Mutations in a minibinder designed against an archaeal cupin

The starting design is a 74-residue minibinder whose three helices lie against the β-strands of a cupin type-2 domain-containing protein from a Thermoprotei archaeon. All structures and effects described here are computed predictions, not measurements.

Target: MCRGCLDLVVIIEPGDAEWVVVNEKVRRKVFSSGNLMFVIYDLDPGAEVPLHQHPEEQAGFIVKGEVEIYTDTTRRVLKEGSWYHFEPNEPHGGRVVGSQKALVVDVFTPPKKEFLEPSRK

Starting design: GPSFSFKKLIKKGNYALAAALLAAAAFALAIIAEEEEEEGSSEEEEEFRRRMRRNFRNMEKEFREAEEEVKKES

Structure prediction before any mutation:
């Protein structure tokens, strides 16, 4: 057992962050430690993240629901249990399809600074 | 078929990102469990949790297989 690791370990629990309302259909929880950021998205039917890009590398996992993922050249519907990856500055977007909510987890490296700022600026 | 594989990330040297995604999926399971305590449990919710646990185990297996494959190639 590594007792000394507790002095260097950051422990993150679900309640350590609050749901932040992004818009009427999108809420997120953000957790950041070191060079990683975890974002949990709670998405209503019809929620959409428009095509965009950012320098942070990103991977994600569909926990619940179905999400159409698009890049500037492709569109694909991903079901729960699927996961995806975007290179730095790769254009991408997505939308919840069907009548069910979606729950998605994204990981970014390095952390996206925009998500660390208060949503009311 | 699958849109992505852990083997690709690990071969590119993005092991930390692949491992972090696996941890994030487990963390999402914990959040769902907390929300269920408030609402109670229905047959649909229990079925969803069984699917999600299965999907997570598949992801873990894919990650371990990718790790082993990369080690063999090095």
């Amino acid at each position: 057992m590594c007792r000394g690791c507790l002095d260097l370990v950051v422990i993150i629990e679900p309640g350590d962050a609050e749901w932040v309302v992004v818009n009427e259909k999108v809420r997120r929880k953000v957790f950041s430690s070191g060079n990683l950021m975890f974002v949990i998205y709670d998405l209503d039917p019809g929620a959409e993240v428009p095509l965009h890009q950012h320098p942070e590398e990103q991977a994600g996992f569909i926990v619940k629901g179905e999400v159409e993922i698009y890049t500037d050249t492709t569109r694909r519907v991903l079901k729960e249990g699927s996961w995806y990856h975007f290179e730095p500055n790769e254009p991408h977007g997505g939308r919840v399809v069907g009548s069910q909510k979606a729950l998605v987890v994204d990981v970014f490296t390095p952390p996206k600074k925009e998500f660390l700022e208060p949503s009311r600026k | 078929g699958p849109s992505f594989s852990f083997k690709k990330l690990i071969k590119k040297g993005n092991y930390a990102l692949a491992a972090a995604l696996l941890a994030a999926a487990a963390f999402a399971l914990a959040i769902i469990a907390e929300e269920e305590e408030e609402e109670g449990s229905s047959e649909e919710e229990e079925e969803f949790r069984r699917r999600m646990r299965r999907n997570f185990r598949n992801m873990e297996k894919e990650f371990r297989e990718a790790e082993e494959e990369v080690k063999k190639e090095s």

Binder helix 2 lays L17, A20, L21, A24 and F27 along a largely hydrophobic surface that includes target F38, I40, A59 and V107. Helix 1 meets target W83, H85 and E87, while helix 3 covers target F61 and V63 and also reaches W83. Mutations always refer to the binder, and the starting design serves as the current lead until another improves on it.

With E34D/E35A in place, predicted binding is about the same as for the current lead, which is retained. Binder E34 rests against target P14 and E35 grazes target W19, whereas neither replacement keeps a steady contact. These peripheral interactions therefore seem to contribute little.

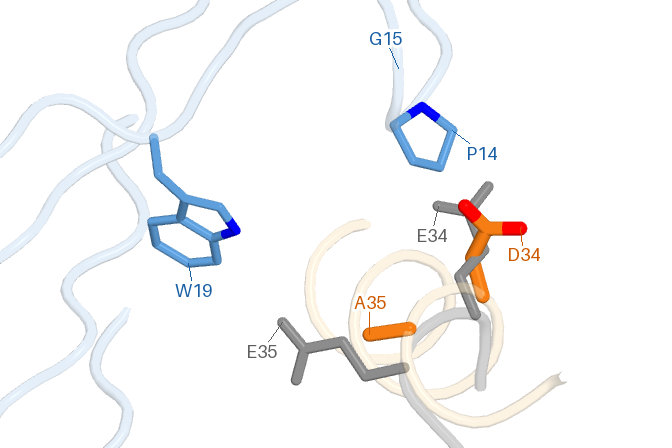
E34D/E35A beside target P14, G15 and W19, with old side chains in gray, new ones in orange and target residues in blue. The close-ups each come from a single predicted structure, whose polar contacts are dashed; the text goes by what most predictions agree on, which may be fewer bonds.

Upon A20K/N55S, the complex is predicted to form far less readily. In the current lead, binder A20 sits against target L36 and F38, and N55 against target G81. The variant cannot be placed reliably, but a long, charged lysine would plausibly be hard to bury in the alanine's hydrophobic site.

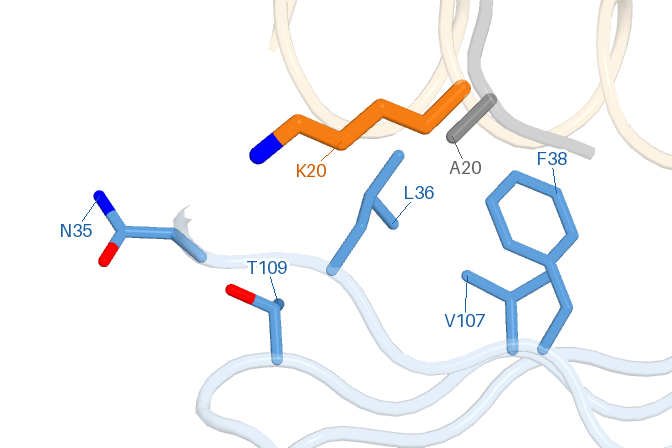
A20K with target L36, F38, V107 and T109.

Compared with the current lead, S3L/E62W produces looser predicted binding. Binder S3 only brushes target R76, W83 and Y84, while E62 hydrogen-bonds to target W83. Tryptophan cannot accept a hydrogen bond as glutamate does, which may matter, although the variant's own contacts are uncertain.

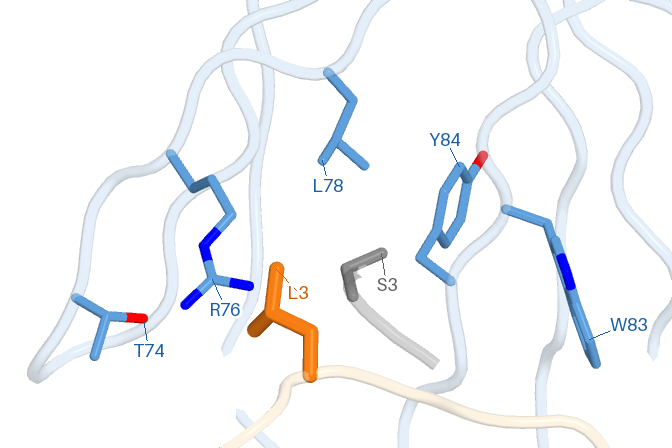
S3L near target R76, W83 and Y84, with the variant superimposed on the earlier design's pose.

On this prediction, F4S/A28V/N55K would make binding much weaker. Beforehand, binder F4 lies against target W83, Y84 and H85, A28 just reaches target V63 and V105, and N55 meets target G81. No dependable arrangement emerges afterward. Lost aromatic packing or the added charge could be responsible, but the mutations cannot be judged separately.

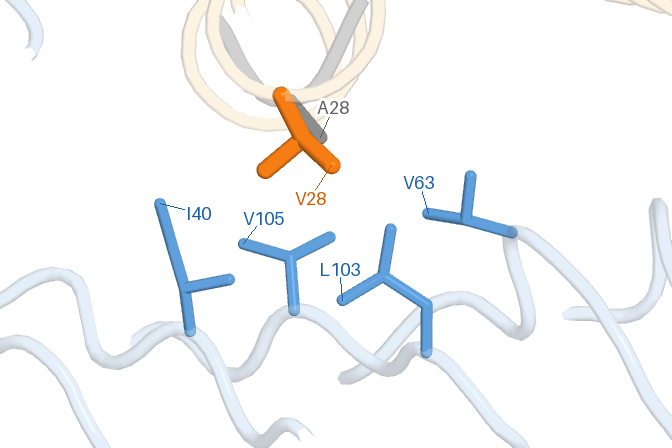
A28V among target I40, V63, L103 and V105.

With S3Y/L9M/L21F/A25G in place, modelled binding is weaker than for the current lead, and the binder's placement is uncertain. Binder L9 originally contacts target H85, L21 fits against target A59, G60, W83 and V107, and A25 touches target F61. A rigid ring may crowd the L21 site, while glycine removes a packing methyl group and tends to destabilize helices.

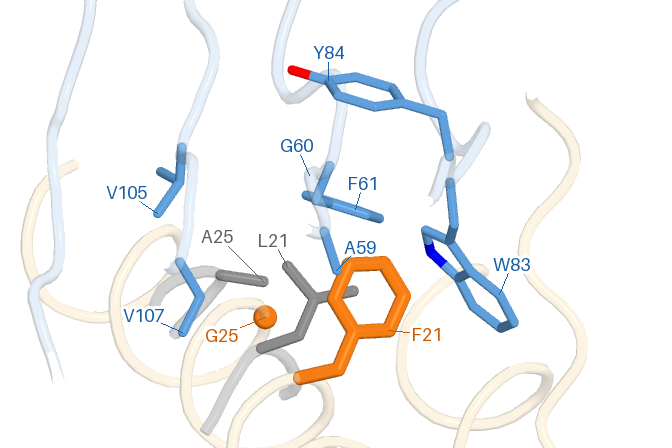
L21F/A25G with target A59, G60, F61, W83 and V107.

Upon F4L/L17H, the complex is expected to form less readily. Binder F4 gives up its ring beside target W83, and a polar imidazole replaces the leucine lying against target E57, A59 and V107. Burying histidine there could be costly, though the new geometry is too uncertain to confirm this.

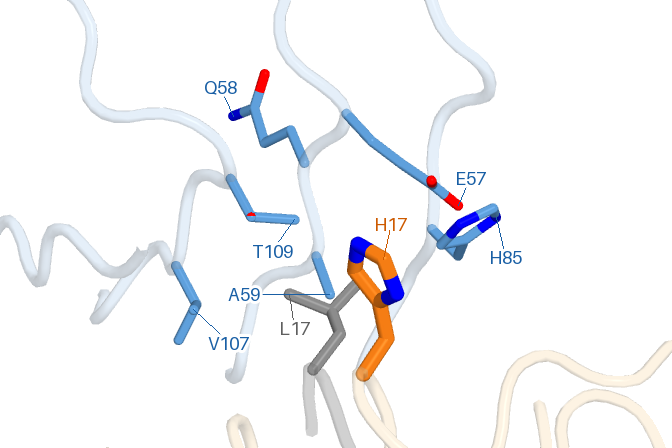
L17H with target E57, Q58, A59 and V107.

Relative to the current lead, A24V/A28Y gives looser computed binding. Binder A24 already fits against target F38 and V105, while A28 makes only glancing contact with target V63 and V105. Enlarging both, on successive helical turns, may overfill the space between helix and sheet; the variant has no well-defined position on the target.

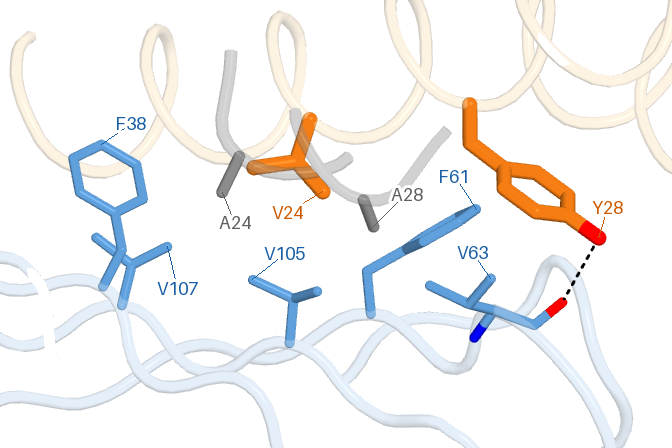
A24V/A28Y facing target F38, F61, V63 and V105.

N14S/A28V would, by prediction, make binding stronger, and this design becomes the current lead. Binder S14 keeps the hydrogen bond that asparagine makes to target E57, and binder K12 gains a salt bridge to that same glutamate. V28 now nestles against target I40, V63 and V105, apparently filling space that alanine leaves open. The loss with F4S/A28V/N55K thus probably reflects the accompanying mutations.

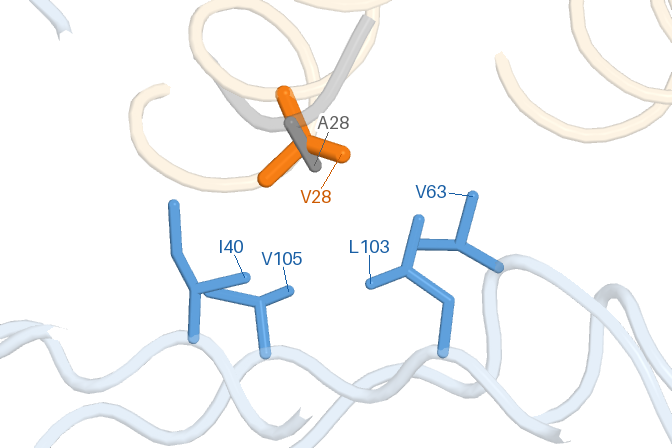
A28V with target I40, V63, L103 and V105.

With S14L/L21V/E62M in place, predicted binding is far weaker than for the current lead. Leucine cannot reproduce the side-chain hydrogen bond from binder S14 to target E57, and valine may be too short to fill the L21 site over target A59, G60, F61 and V107. Binder E62 only skims target W83 in this lead. Without a trustworthy structure of the variant, these explanations remain tentative.

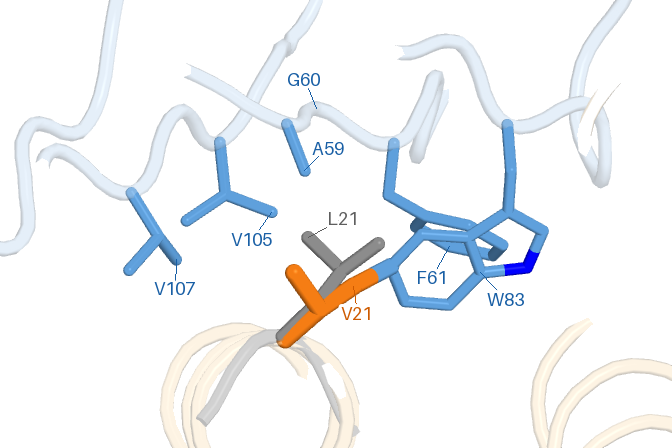
L21V over target A59, G60, F61 and V107.

Upon S3D/L9E/F27M/E62V, the modelled complex forms much less readily and its geometry is unresolved. The design removes the ring of binder F27 from target I12 and F31 and replaces the leucine beside target H85 with a charged residue. Reduced hydrophobic packing and extra negative charge on helix 1, which lies near target E57 and E87, are both plausible causes.

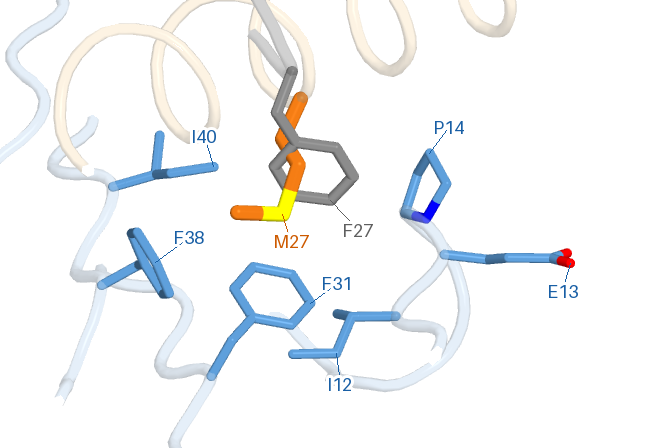
F27M with target I12, P14, F31 and I40.

Against the current lead, F4V/F6Y yields looser predicted binding. Binder Y6 still lies against target W83, as phenylalanine does, but V4 loses the contacts of F4 with target W83 and H85. The hydrogen bond from binder S14 to target E57 also disappears, suggesting that changes in helix 1 affect the seating of its neighbor.

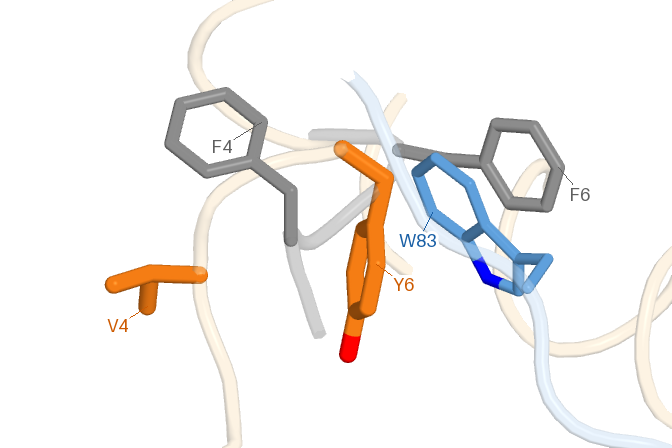
F4V/F6Y beside target W83, with the old binder superimposed on the new pose.

On this prediction, P2S/S5Q/L9M would strengthen binding, and all three mutations are carried forward. Binder P2 contacts target I69, whereas S2 lightly touches target W83. Q5 engages that tryptophan more fully than serine does, and M9 spans both it and target H85. Binder G1 gains a backbone-to-backbone hydrogen bond with target W83, and L17 extends to target Q58 and F108. These gains seem to outweigh losing the contact of binder F4 with target H85 and the salt bridge from K12 to target E57.

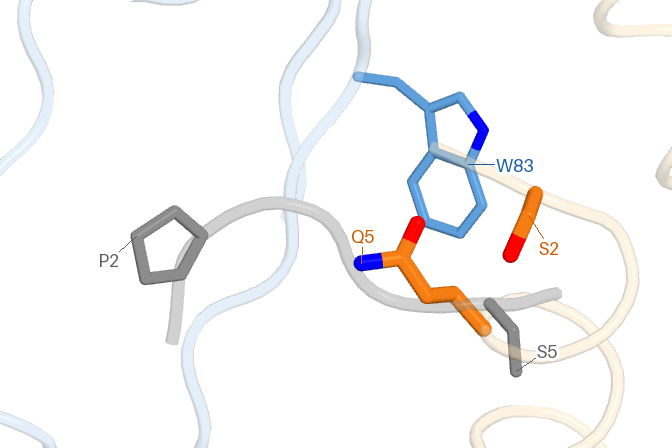
P2S/S5Q beside target W83, with the old binder overlaid on the new pose.

With I31M/E39K in place, computed binding is stronger, making this design the current lead. Binder I31 has only marginal contact with target I40 in the preceding lead, while the longer, flexible methionine settles against target P14 and I40. Position 39 has no persistent contact before or after, so M31 is the likelier contributor, although an effect of the charge reversal is not excluded.

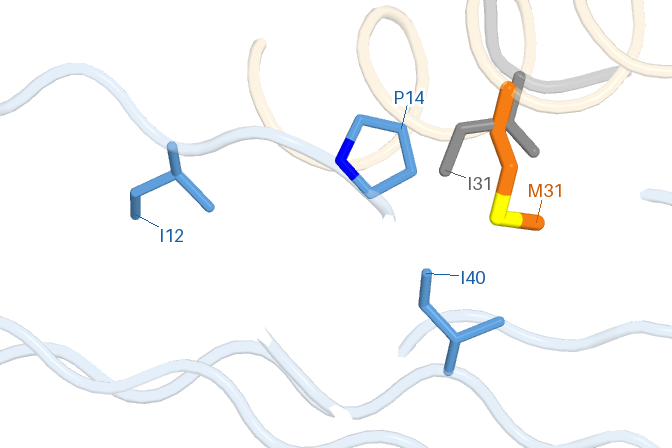
I31M with target I12, P14 and I40.

Upon A25V/E46K/M59L/E62Q, the complex is predicted to form more readily, and this design takes over as the current lead. The partners are unchanged: binder V25 meets target F61, L59 meets target F61 and W83, Q62 keeps the hydrogen bond to target W83, and position 46 has no lasting contact. Elsewhere, binder Q5 gains packing and a hydrogen bond with target H85. A closer fit around the target's aromatic rings is plausible, but no single mutation can be credited.

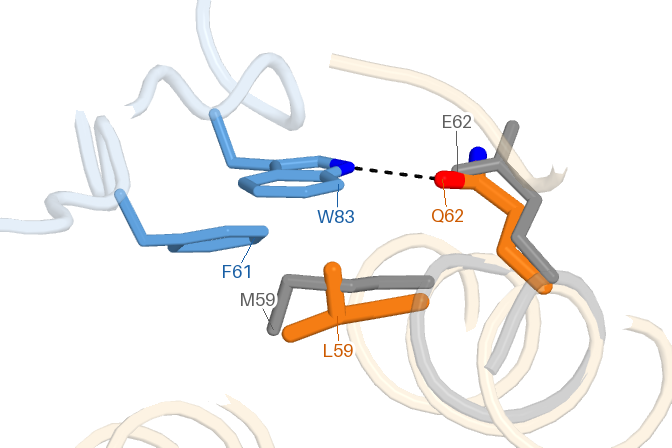
M59L/E62Q beside target F61 and W83.

Compared with the current lead, K12A/S14H/V25I/M31F produces far looser predicted binding. Binder A12 loses the salt bridge to target E87, and H14 the hydrogen bond to target E57. I25 still meets target F61, while F31 retains target P14 but not I40. Although binder M52 picks up target F61, G1 loses its bond to target W83 and Q5 lets go of target H85. The polar anchoring around helix 1 appears to unravel.

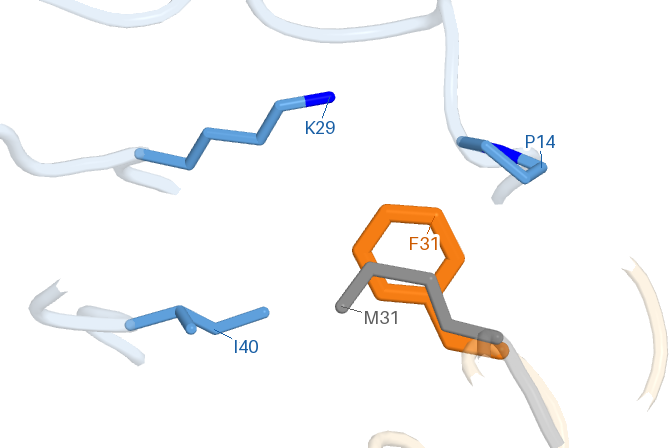
M31F with target P14, K29 and I40.

As modelled, M31I/L59F would make binding weaker. Binder I31 keeps target P14 but loses I40, consistent with the value of methionine's reach. F59 contacts target F61 and W83 just as leucine does, yet binder Q5 separates from target H85 and A20 from target V107. The larger ring may shift the binder, though its effect is not isolated.

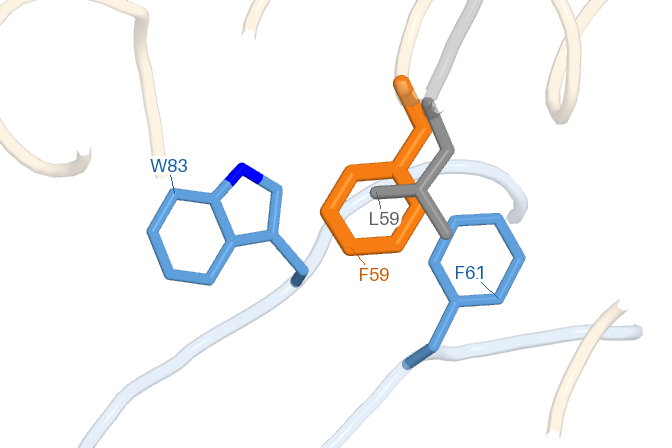
L59F beside target F61 and W83.

With G1M/Q5T/L21Y in place, predicted binding is far weaker than for the current lead. Binder M1 loses the backbone hydrogen bond to target W83 and merely grazes target R76. T5 stays against target W83 and H85 but lacks glutamine's hydrogen bond. Y21 keeps leucine's partners, adds target F61 and hydrogen-bonds to the backbone of target G60, while binder K8 gains a salt bridge to target E87. These additions apparently do not offset the lost bonds, and tyrosine's bulk may explain why binder A20 parts from target V107.

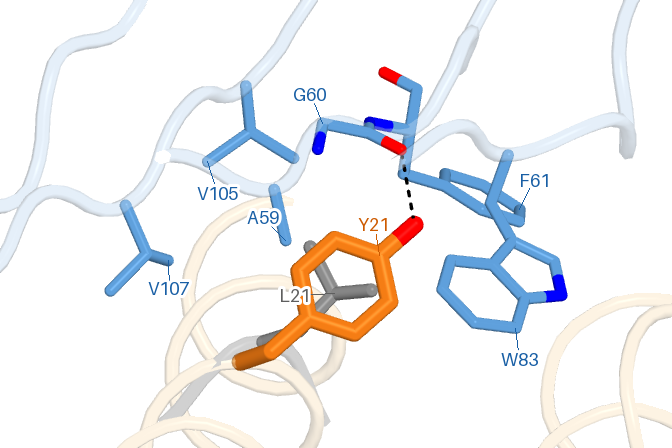
L21Y with target A59, G60, F61, W83 and V107.

The best design overall combines P2S/S5Q/L9M/N14S/A25V/A28V/I31M/E39K/E46K/M59L/E62Q. It is predicted to bind far more strongly than the starting design, and its interface is modelled with confidence.

Final design: GSSFQFKKMIKKGSYALAAALLAAVAFVLAMIAEEEEEKGSSEEEKEFRRRMRRNFRNLEKQFREAEEEVKKES

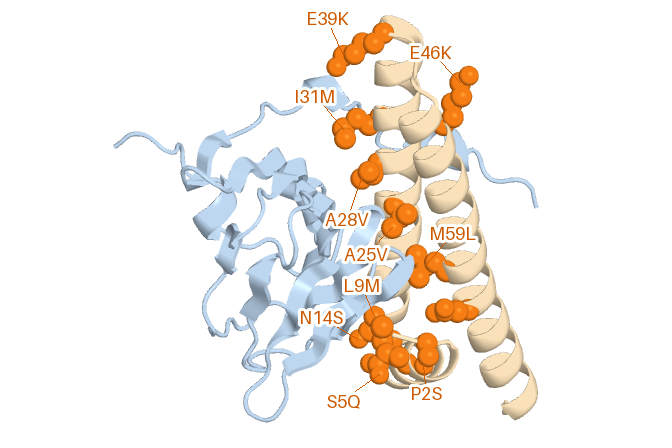
The whole final complex, with the target in pale blue, the binder in pale orange and side chains that differ from the start as orange spheres.

The predictions favor a binder whose central helix presents hydrophobic side chains sized to the target's sheet, although every preference is inferred from mutations made in combination. Leucines at binder 17 and 21 cover the region around target A59 and V107, and alanines at 20 and 24 suit the close approach to target F38. Valine fits at 25, against target F61, and at 28, among target I40, V63 and V105. Binder F27 and a flexible M31 cover the patch around target P14 and I40. From helix 3, F48 and M52 cover target V63, and L59 meets target F61 and W83.

Around this core, the favored design surrounds target W83 and H85 with binder Q5, F6 and M9, and makes hydrogen bonds through Q5, Q62 and the backbone of G1. It also answers the target's acidic edge, pairing binder K12 with target E87, R51 with target E80, and a small hydrogen-bonding residue at 14 with target E57. The predictions disfavor designs that put charged or polar residues at binder 17 or 20, aromatic rings at 21, 28, 31 or 59, or side chains at 12 and 14 that give up these polar links.